Nanobody variants against a GCN5-related N-acetyltransferase

The target was a GCN5-related N-acetyltransferase from Bacteroidota.

Target sequence: MNIKHSSSESRGEFEAVDSGNTAGKMVYSQSGKDKIVIEHTEVDPSYQGQGVGKQLVEKSAEYARENNLKIVPECSYAKKVMEKSSDYDDVLA

Starting nanobody, numbered sequentially along the chain: QLQLVESGGGLVQAGGSMRLSCAASRNIEGFIVGWHRQAPGKQRELVAKIFFSFTLYADSVKGRFTISRDNTKNTVYLQMNSLKVEDTAVYYCAATELYDEKTYWGQGTQVTVSS

Predicted starting complex, target first:
């Protein structure tokens, strides 16, 4: 599954795409110069159980590491994924 | 814990319309919510699901049924139009939390479509 990233000065989105279909999205806002706030994780119910949400969290963490950002997971899904694994300790705000 | 209570079922003539409601005991914004149905002697089958802007319908109901939600009331609706005798079933509301994939079910509401 291919994860596309688009952003503006104040907001951004990761989109999971499968053969031209949007399987899920994760929306964030920029908070100051050094943080992003994950606001929403959405998964198309037809892709339920295929790990789409986890791939979106993994991609957001990769982005944060590459850009020296910290993540504030306000979305309940992202919060659970990131807080229940030590793999994200380096990027959690 | 999440409790789901269906309402709006009953008897309706073929070709008629009916709206089912599923009231949740708390906020369900982060849940995939849907309707399933079970006709006598058949397995429970998916009717429709909704999650934010995404919807999914069984082929047998496309164009006739519409799922919608009102997060301010913690309620999901199933609008059923052009009802057929084959739509007769017990309709169940289900909500699945995205992270743990645990599914909560309502008790069901009977829909009977007479010819």

All structures and binding outcomes here were computational predictions, and none was measured.

Round 1 made F52I in the binder's CDR2, where F52 had rested against target H40 and E42. The change likely made a tighter binder than the start, and the variant became the parent. I52 touched only E42, while binder E29 gained a hydrogen bond to target S76. The local contacts did not explain the gain.

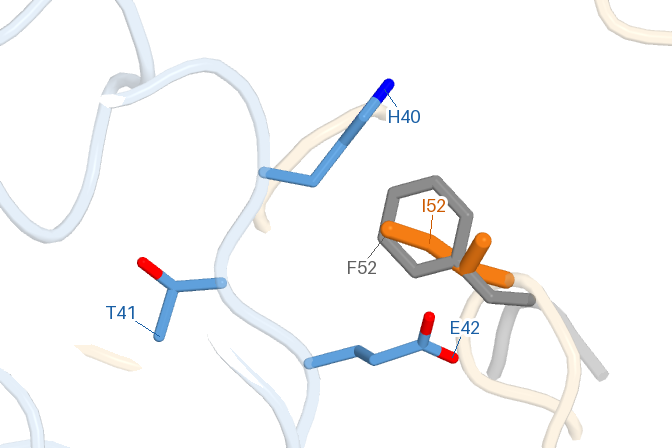
F52I beside target H40, T41 and E42, with the old side chain gray, the new one orange and the target blue. Dashes in these pictures mark polar contacts in a single prediction; the discussion ignores those that don't recur across predictions.

Round 2 tried I52F/F54W. Binder I52 had touched target E42, and F54 had covered target T22, G24, K25 and E42 through P45. Predicted affinity trailed the parent's by far. F52 regained H40, but W54 kept only E42, D44 and P45, and binder E29 and S53 lost hydrogen bonds to the target. The larger ring may have fitted this surface poorly.

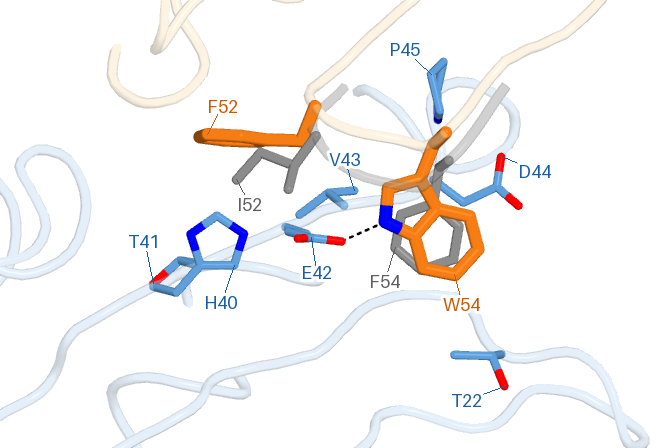
I52F/F54W with target T22 and H40 through P45.

Round 3 combined G30E/I52F. Binder G30, in CDR1, had grazed target S76, and I52 had touched target E42. The modelled complex was more stable, and this variant became the parent. E30 hydrogen-bonded to the backbone and side chain of S76, and F52 regained target H40, although binder E29 and S53 lost their hydrogen bonds. Only G30E now differed from the start, so the glutamate's reach to S76 probably supplied the benefit.

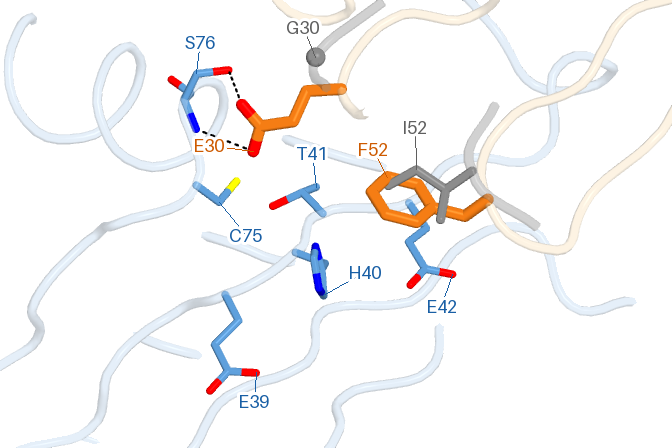
G30E/I52F with target H40, E42 and S76.

Round 4 tested E29R/L56Y. Binder E29 had brushed target H40, and L56 had lain against target P45 and S46. Predicted binding was far worse. The variant could not be placed reliably on the target, leaving the cause unclear.

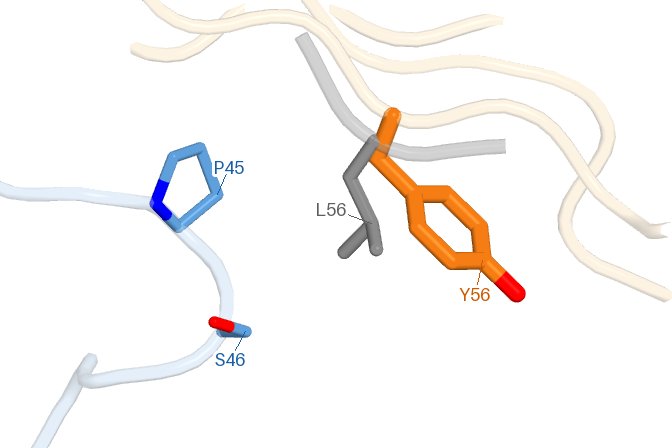
L56Y beside target P45 and S46.

Round 5 introduced F51H/E97D. Binder F51 had contacted target E42, V43 and P45, while E97 in CDR3 had formed a salt bridge with target K80. The computed interaction gained strength, and the variant became the parent. H51 kept those contacts and added a hydrogen bond to the V43 backbone, and D97 kept the bridge. Satisfying a backbone polar group plausibly helped, though neither change was tested alone.

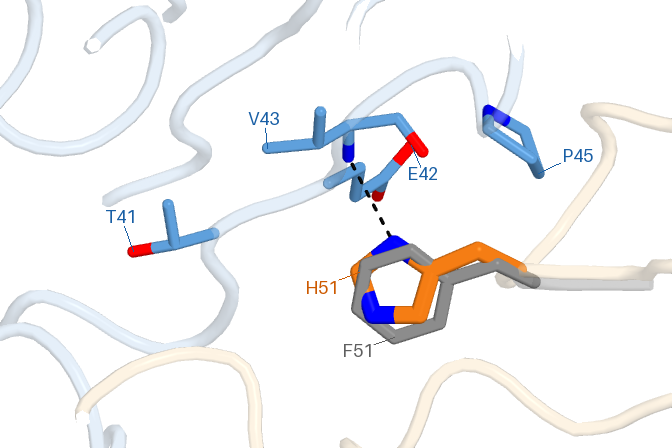
F51H with target E42, V43 and P45.

Round 6 made L56Y/L98D. Binder L56 had met target P45 and S46, and L98 had nestled against target V43 and Y77. The pair likely made a far looser binder. Both new residues only skimmed the target, and Y56 lost P45. Tyrosine may have been too bulky, and aspartate too polar for its hydrophobic neighbors.

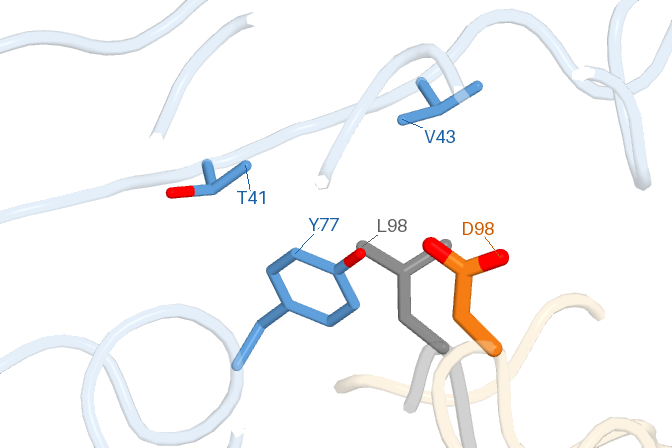
L98D near target V43 and Y77.

Round 7 tried H51D, replacing the binder ring that touched target E42, V43 and P45 and bonded to the V43 backbone. Expected affinity fell far below the parent's. No dependable pose emerged, but losing the ring and placing a negative charge near E42 were plausible causes.

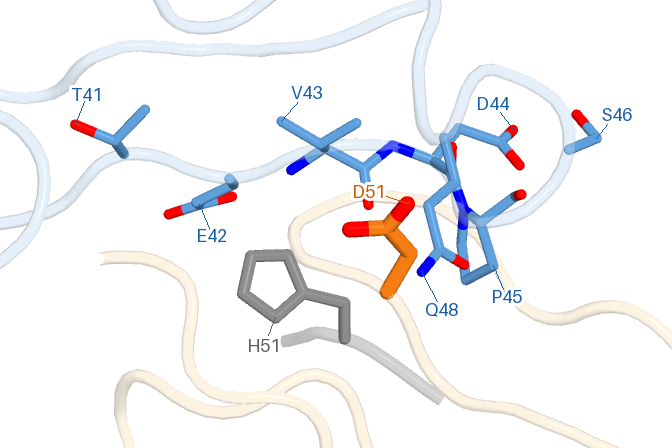
H51D laid onto the parent's pose, near target E42, V43 and P45.

Round 8 tested D97S/E101D. Binder D97 had paired with target K80, and E101 had grazed target G49. The predicted complex was less stable. S97 made no lasting contact, while D101 remained marginal, so the missing salt bridge was the likelier cause.

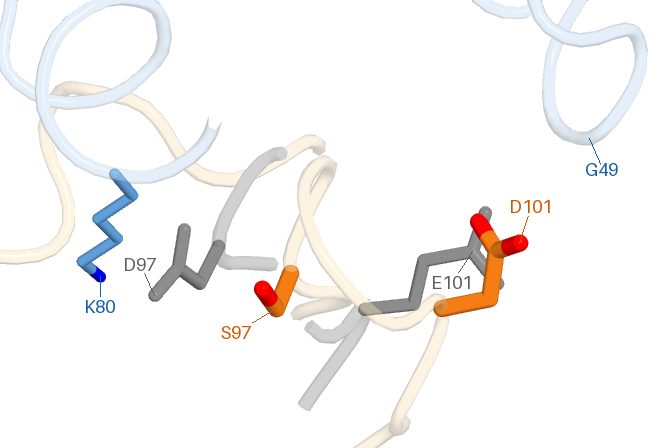
D97S/E101D with target G49 and K80.

Round 9 combined E29R/Y99F. Binder E29 had brushed target H40, and Y99 had lain against Y77, K80, V81 and K84 on a target helix. Predicted binding was essentially unaffected, and the parent was retained. Both new residues kept the old contacts, suggesting that the tyrosine hydroxyl was dispensable and that L56Y had been the main liability in round 4.

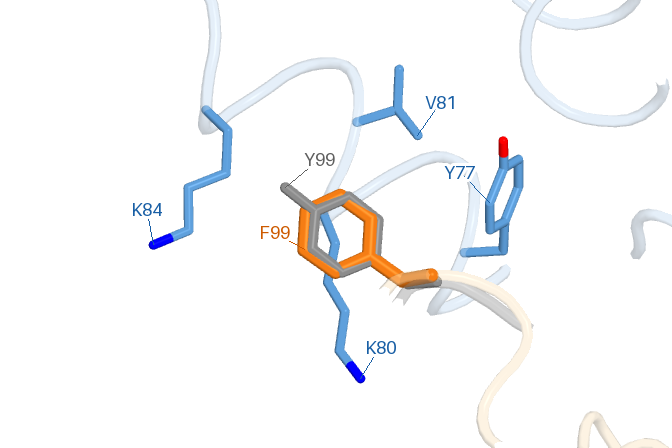
Y99F against target Y77, K80, V81 and K84.

Round 10 introduced H51W/Y99I, replacing the binder's hydrogen-bonding partner for target V43 and its ring on the target helix. The modelled interaction lost much of the parent's strength. With no trustworthy pose, crowding at binder position 51 and poorer coverage at 99 both remained possible.

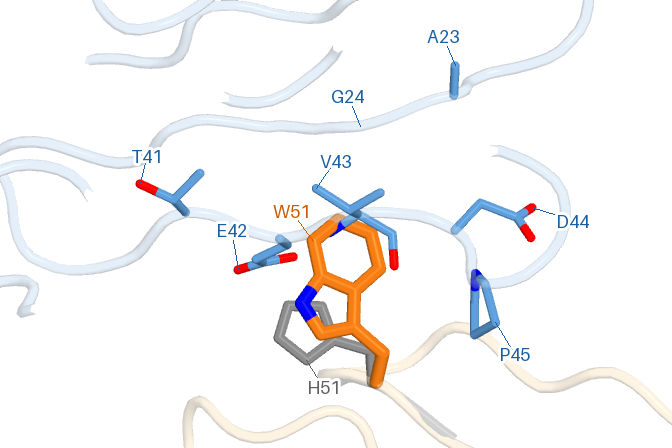
H51W laid onto the parent's pose, near target G24 and T41 through P45.

Round 11 made I32T/Y99N. Binder I32 had touched target P45 and Q48, and Y99 had covered the target helix. The result was likely a far looser binder. Its placement was uncertain, but both smaller, polar side chains would have offered less hydrophobic surface to bury.

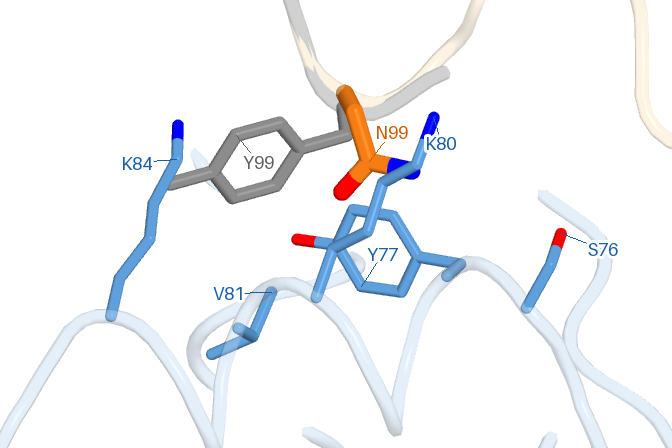
Y99N with target Y77, K80, V81 and K84.

Round 12 tried H51F/F54W. Binder H51 had bonded to target V43, and F54 had spanned target T22, G24 and E42 through P45. Computed affinity lagged far behind the parent's. F51 lost the hydrogen bond and P45, while W54 lost G24 and V43 and hydrogen-bonded to E42. The new bond apparently could not repay those losses.

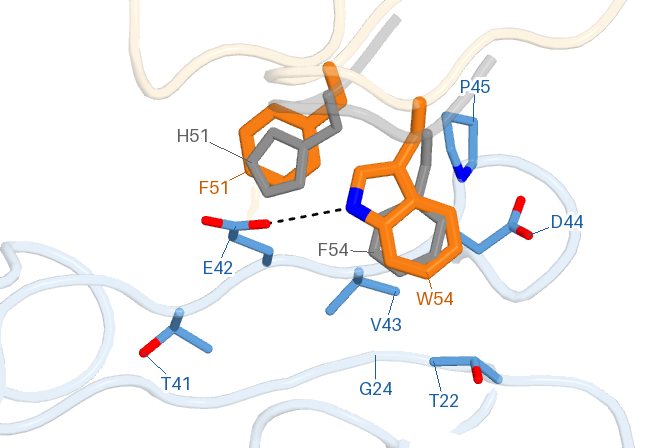
H51F/F54W with target T22, G24 and E42 through P45.

Round 13 tested E30D/F54W. Binder E30 had bonded to target S76, and F54 had covered the target patch around T22 and V43. The modelled complex was less stable. D30 held the S76 side chain but lost its backbone, and W54 again gave up target G24 and V43 while bonding to E42. Either loss could have contributed.

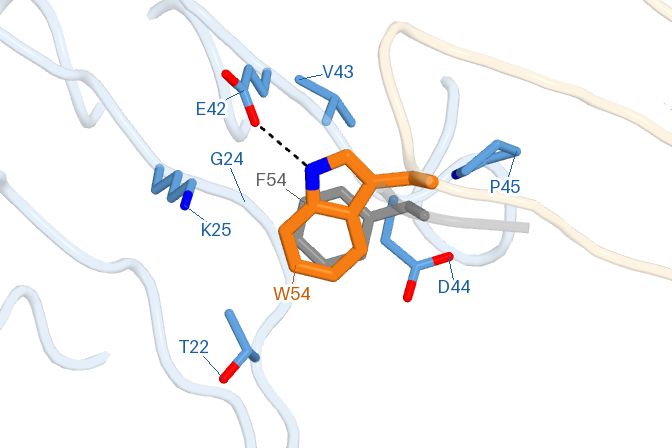
F54W near target T22, G24, E42 and V43.

Round 14 combined F54W/L98S. Both original binder residues had touched target V43, with F54 also reaching target G24 and L98 reaching target Y77. Predicted binding was far worse. W54 shifted its contacts as before and S98 kept only Y77, although binder E30 settled against target S76. Uncovering hydrophobic V43 from both sides was probably costly.

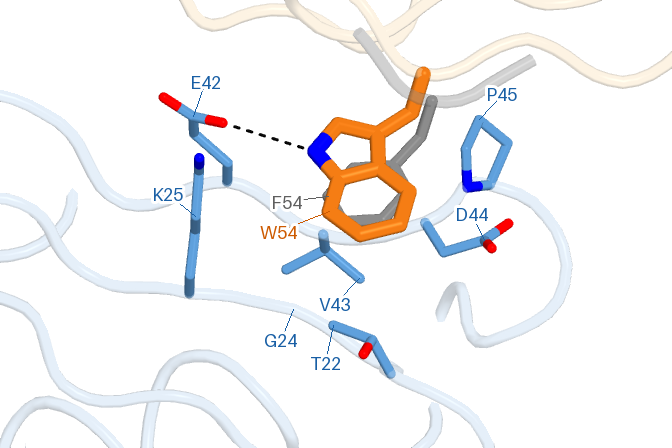
F54W beside target T22, G24 and E42 through P45.

Round 15 introduced L98V/Y99R, at binder positions that had covered target V43 and the helix from Y77 to K84. The computed interaction was far weaker than the parent's. No reliable pose was found. Valine may have been too short, and arginine may have been repelled by target K80 and K84.

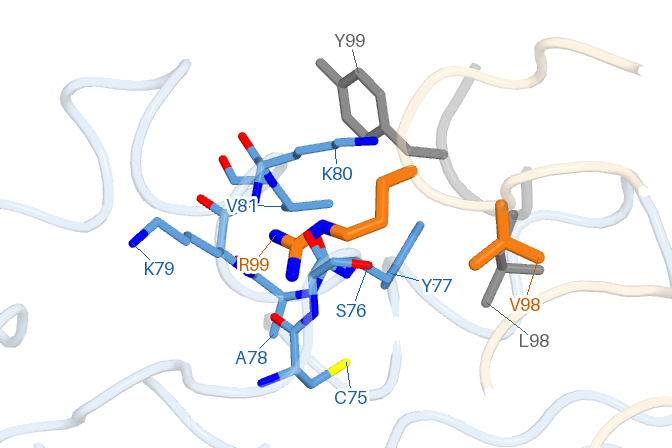
L98V/Y99R laid onto the parent's pose, near target Y77, K80 and V81.

Round 16 made I32N/L98R. Binder I32 had met target P45 and Q48, and L98 had met target V43 and Y77. These changes likely loosened binding greatly. The pose was unresolved, but putting polar and charged groups into largely nonpolar contacts was a plausible cause.

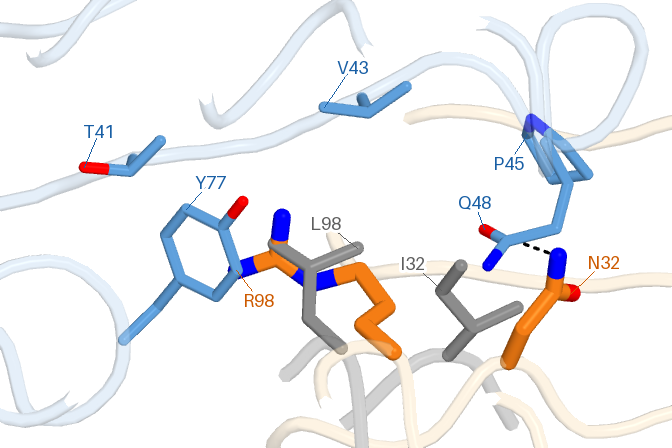
I32N/L98R with target V43, P45, Q48 and Y77.

Round 17 tried Y99H alone, where the binder's tyrosine had contacted target Y77, K80, V81 and K84. Predicted affinity fell far short of the parent's. H99 kept Y77 and K80 but lost V81 and K84, suggesting that a smaller, more polar ring could not span the helix face.

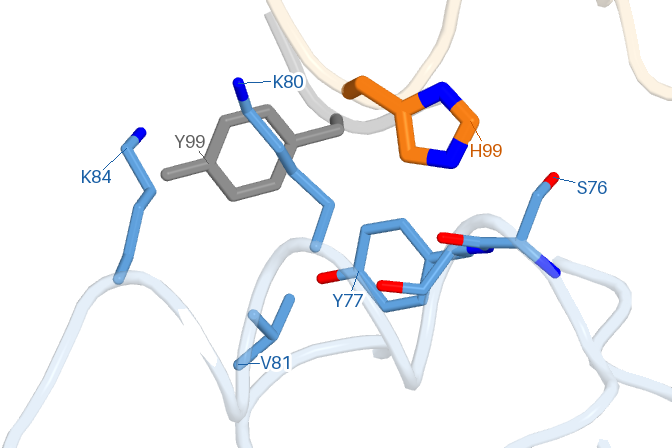
Y99H with target Y77, K80, V81 and K84.

Round 18 tested I50L, at a binder residue that had scarcely reached target P45. The modelled complex was about equally stable, and the parent stayed. L50 remained peripheral, which probably explained the tolerance, and binder E30 gained packing against target S76 to no evident benefit.

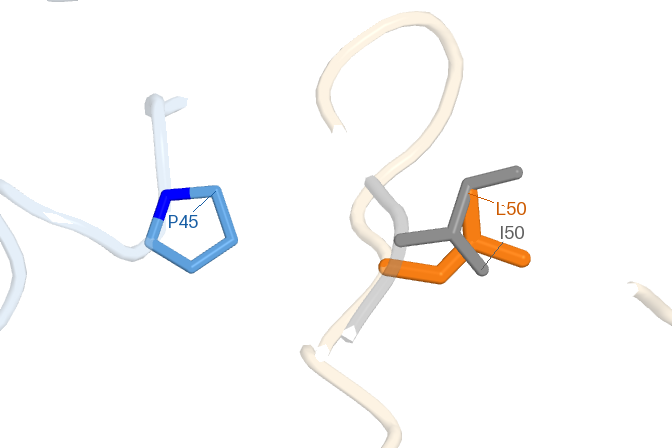
I50L near target P45.

Round 19 made E30D, shortening the binder side chain that bonded to the backbone and hydroxyl of target S76. Predicted binding was about the same, and the change was not kept. D30 lost the backbone bond but formed a salt bridge with target K80, perhaps in compensation. This pointed to F54W as the liability in round 13.

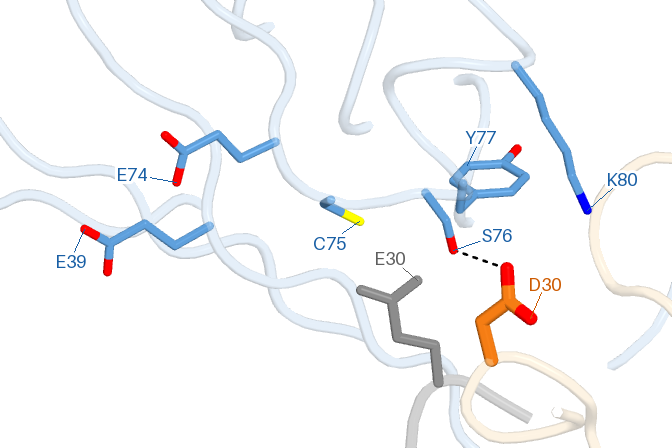
E30D with target S76 and K80.

The best design overall was the round 5 variant, which carried G30E/F51H/E97D and was predicted to bind far better than the start.

Final sequence: QLQLVESGGGLVQAGGSMRLSCAASRNIEEFIVGWHRQAPGKQRELVAKIHFSFTLYADSVKGRFTISRDNTKNTVYLQMNSLKVEDTAVYYCAATDLYDEKTYWGQGTQVTVSS

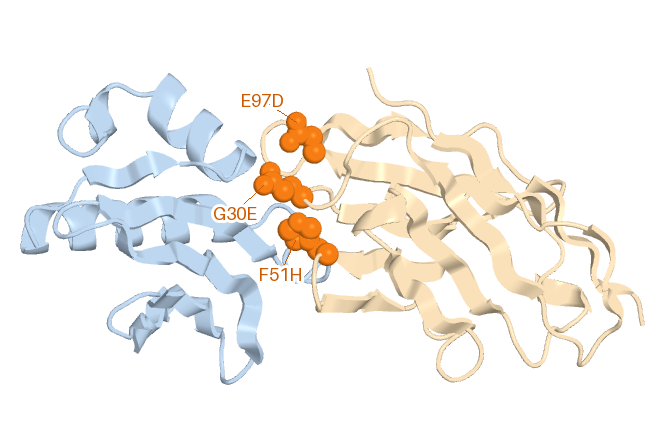
The final complex, with the target pale blue, the binder pale orange and the G30E/F51H/E97D side chains as orange spheres.

The predictions favored close-fitting side chains over the target stretch from E42 to P45. There the binder did best with H51, which combined ring packing with a hydrogen bond to the target backbone, and with F54 and L56. Binder I32 and K49 met target P45 and Q48, although K49 was never varied and I32 was changed only alongside other residues. Binder position 52 accepted phenylalanine or isoleucine.

Toward the target helix, the predictions favored binder L98 between target V43 and Y77, and tyrosine or phenylalanine at binder position 99. They also favored acidic residues at binder positions 30 and 97, facing target S76 and K80. The clearest changes to avoid were H51D and Y99H, each damaging alone. Evidence from paired changes also weighed against F54W, L56Y, removing the charge at 97, polar residues at 32, and smaller or charged residues at 98 and 99.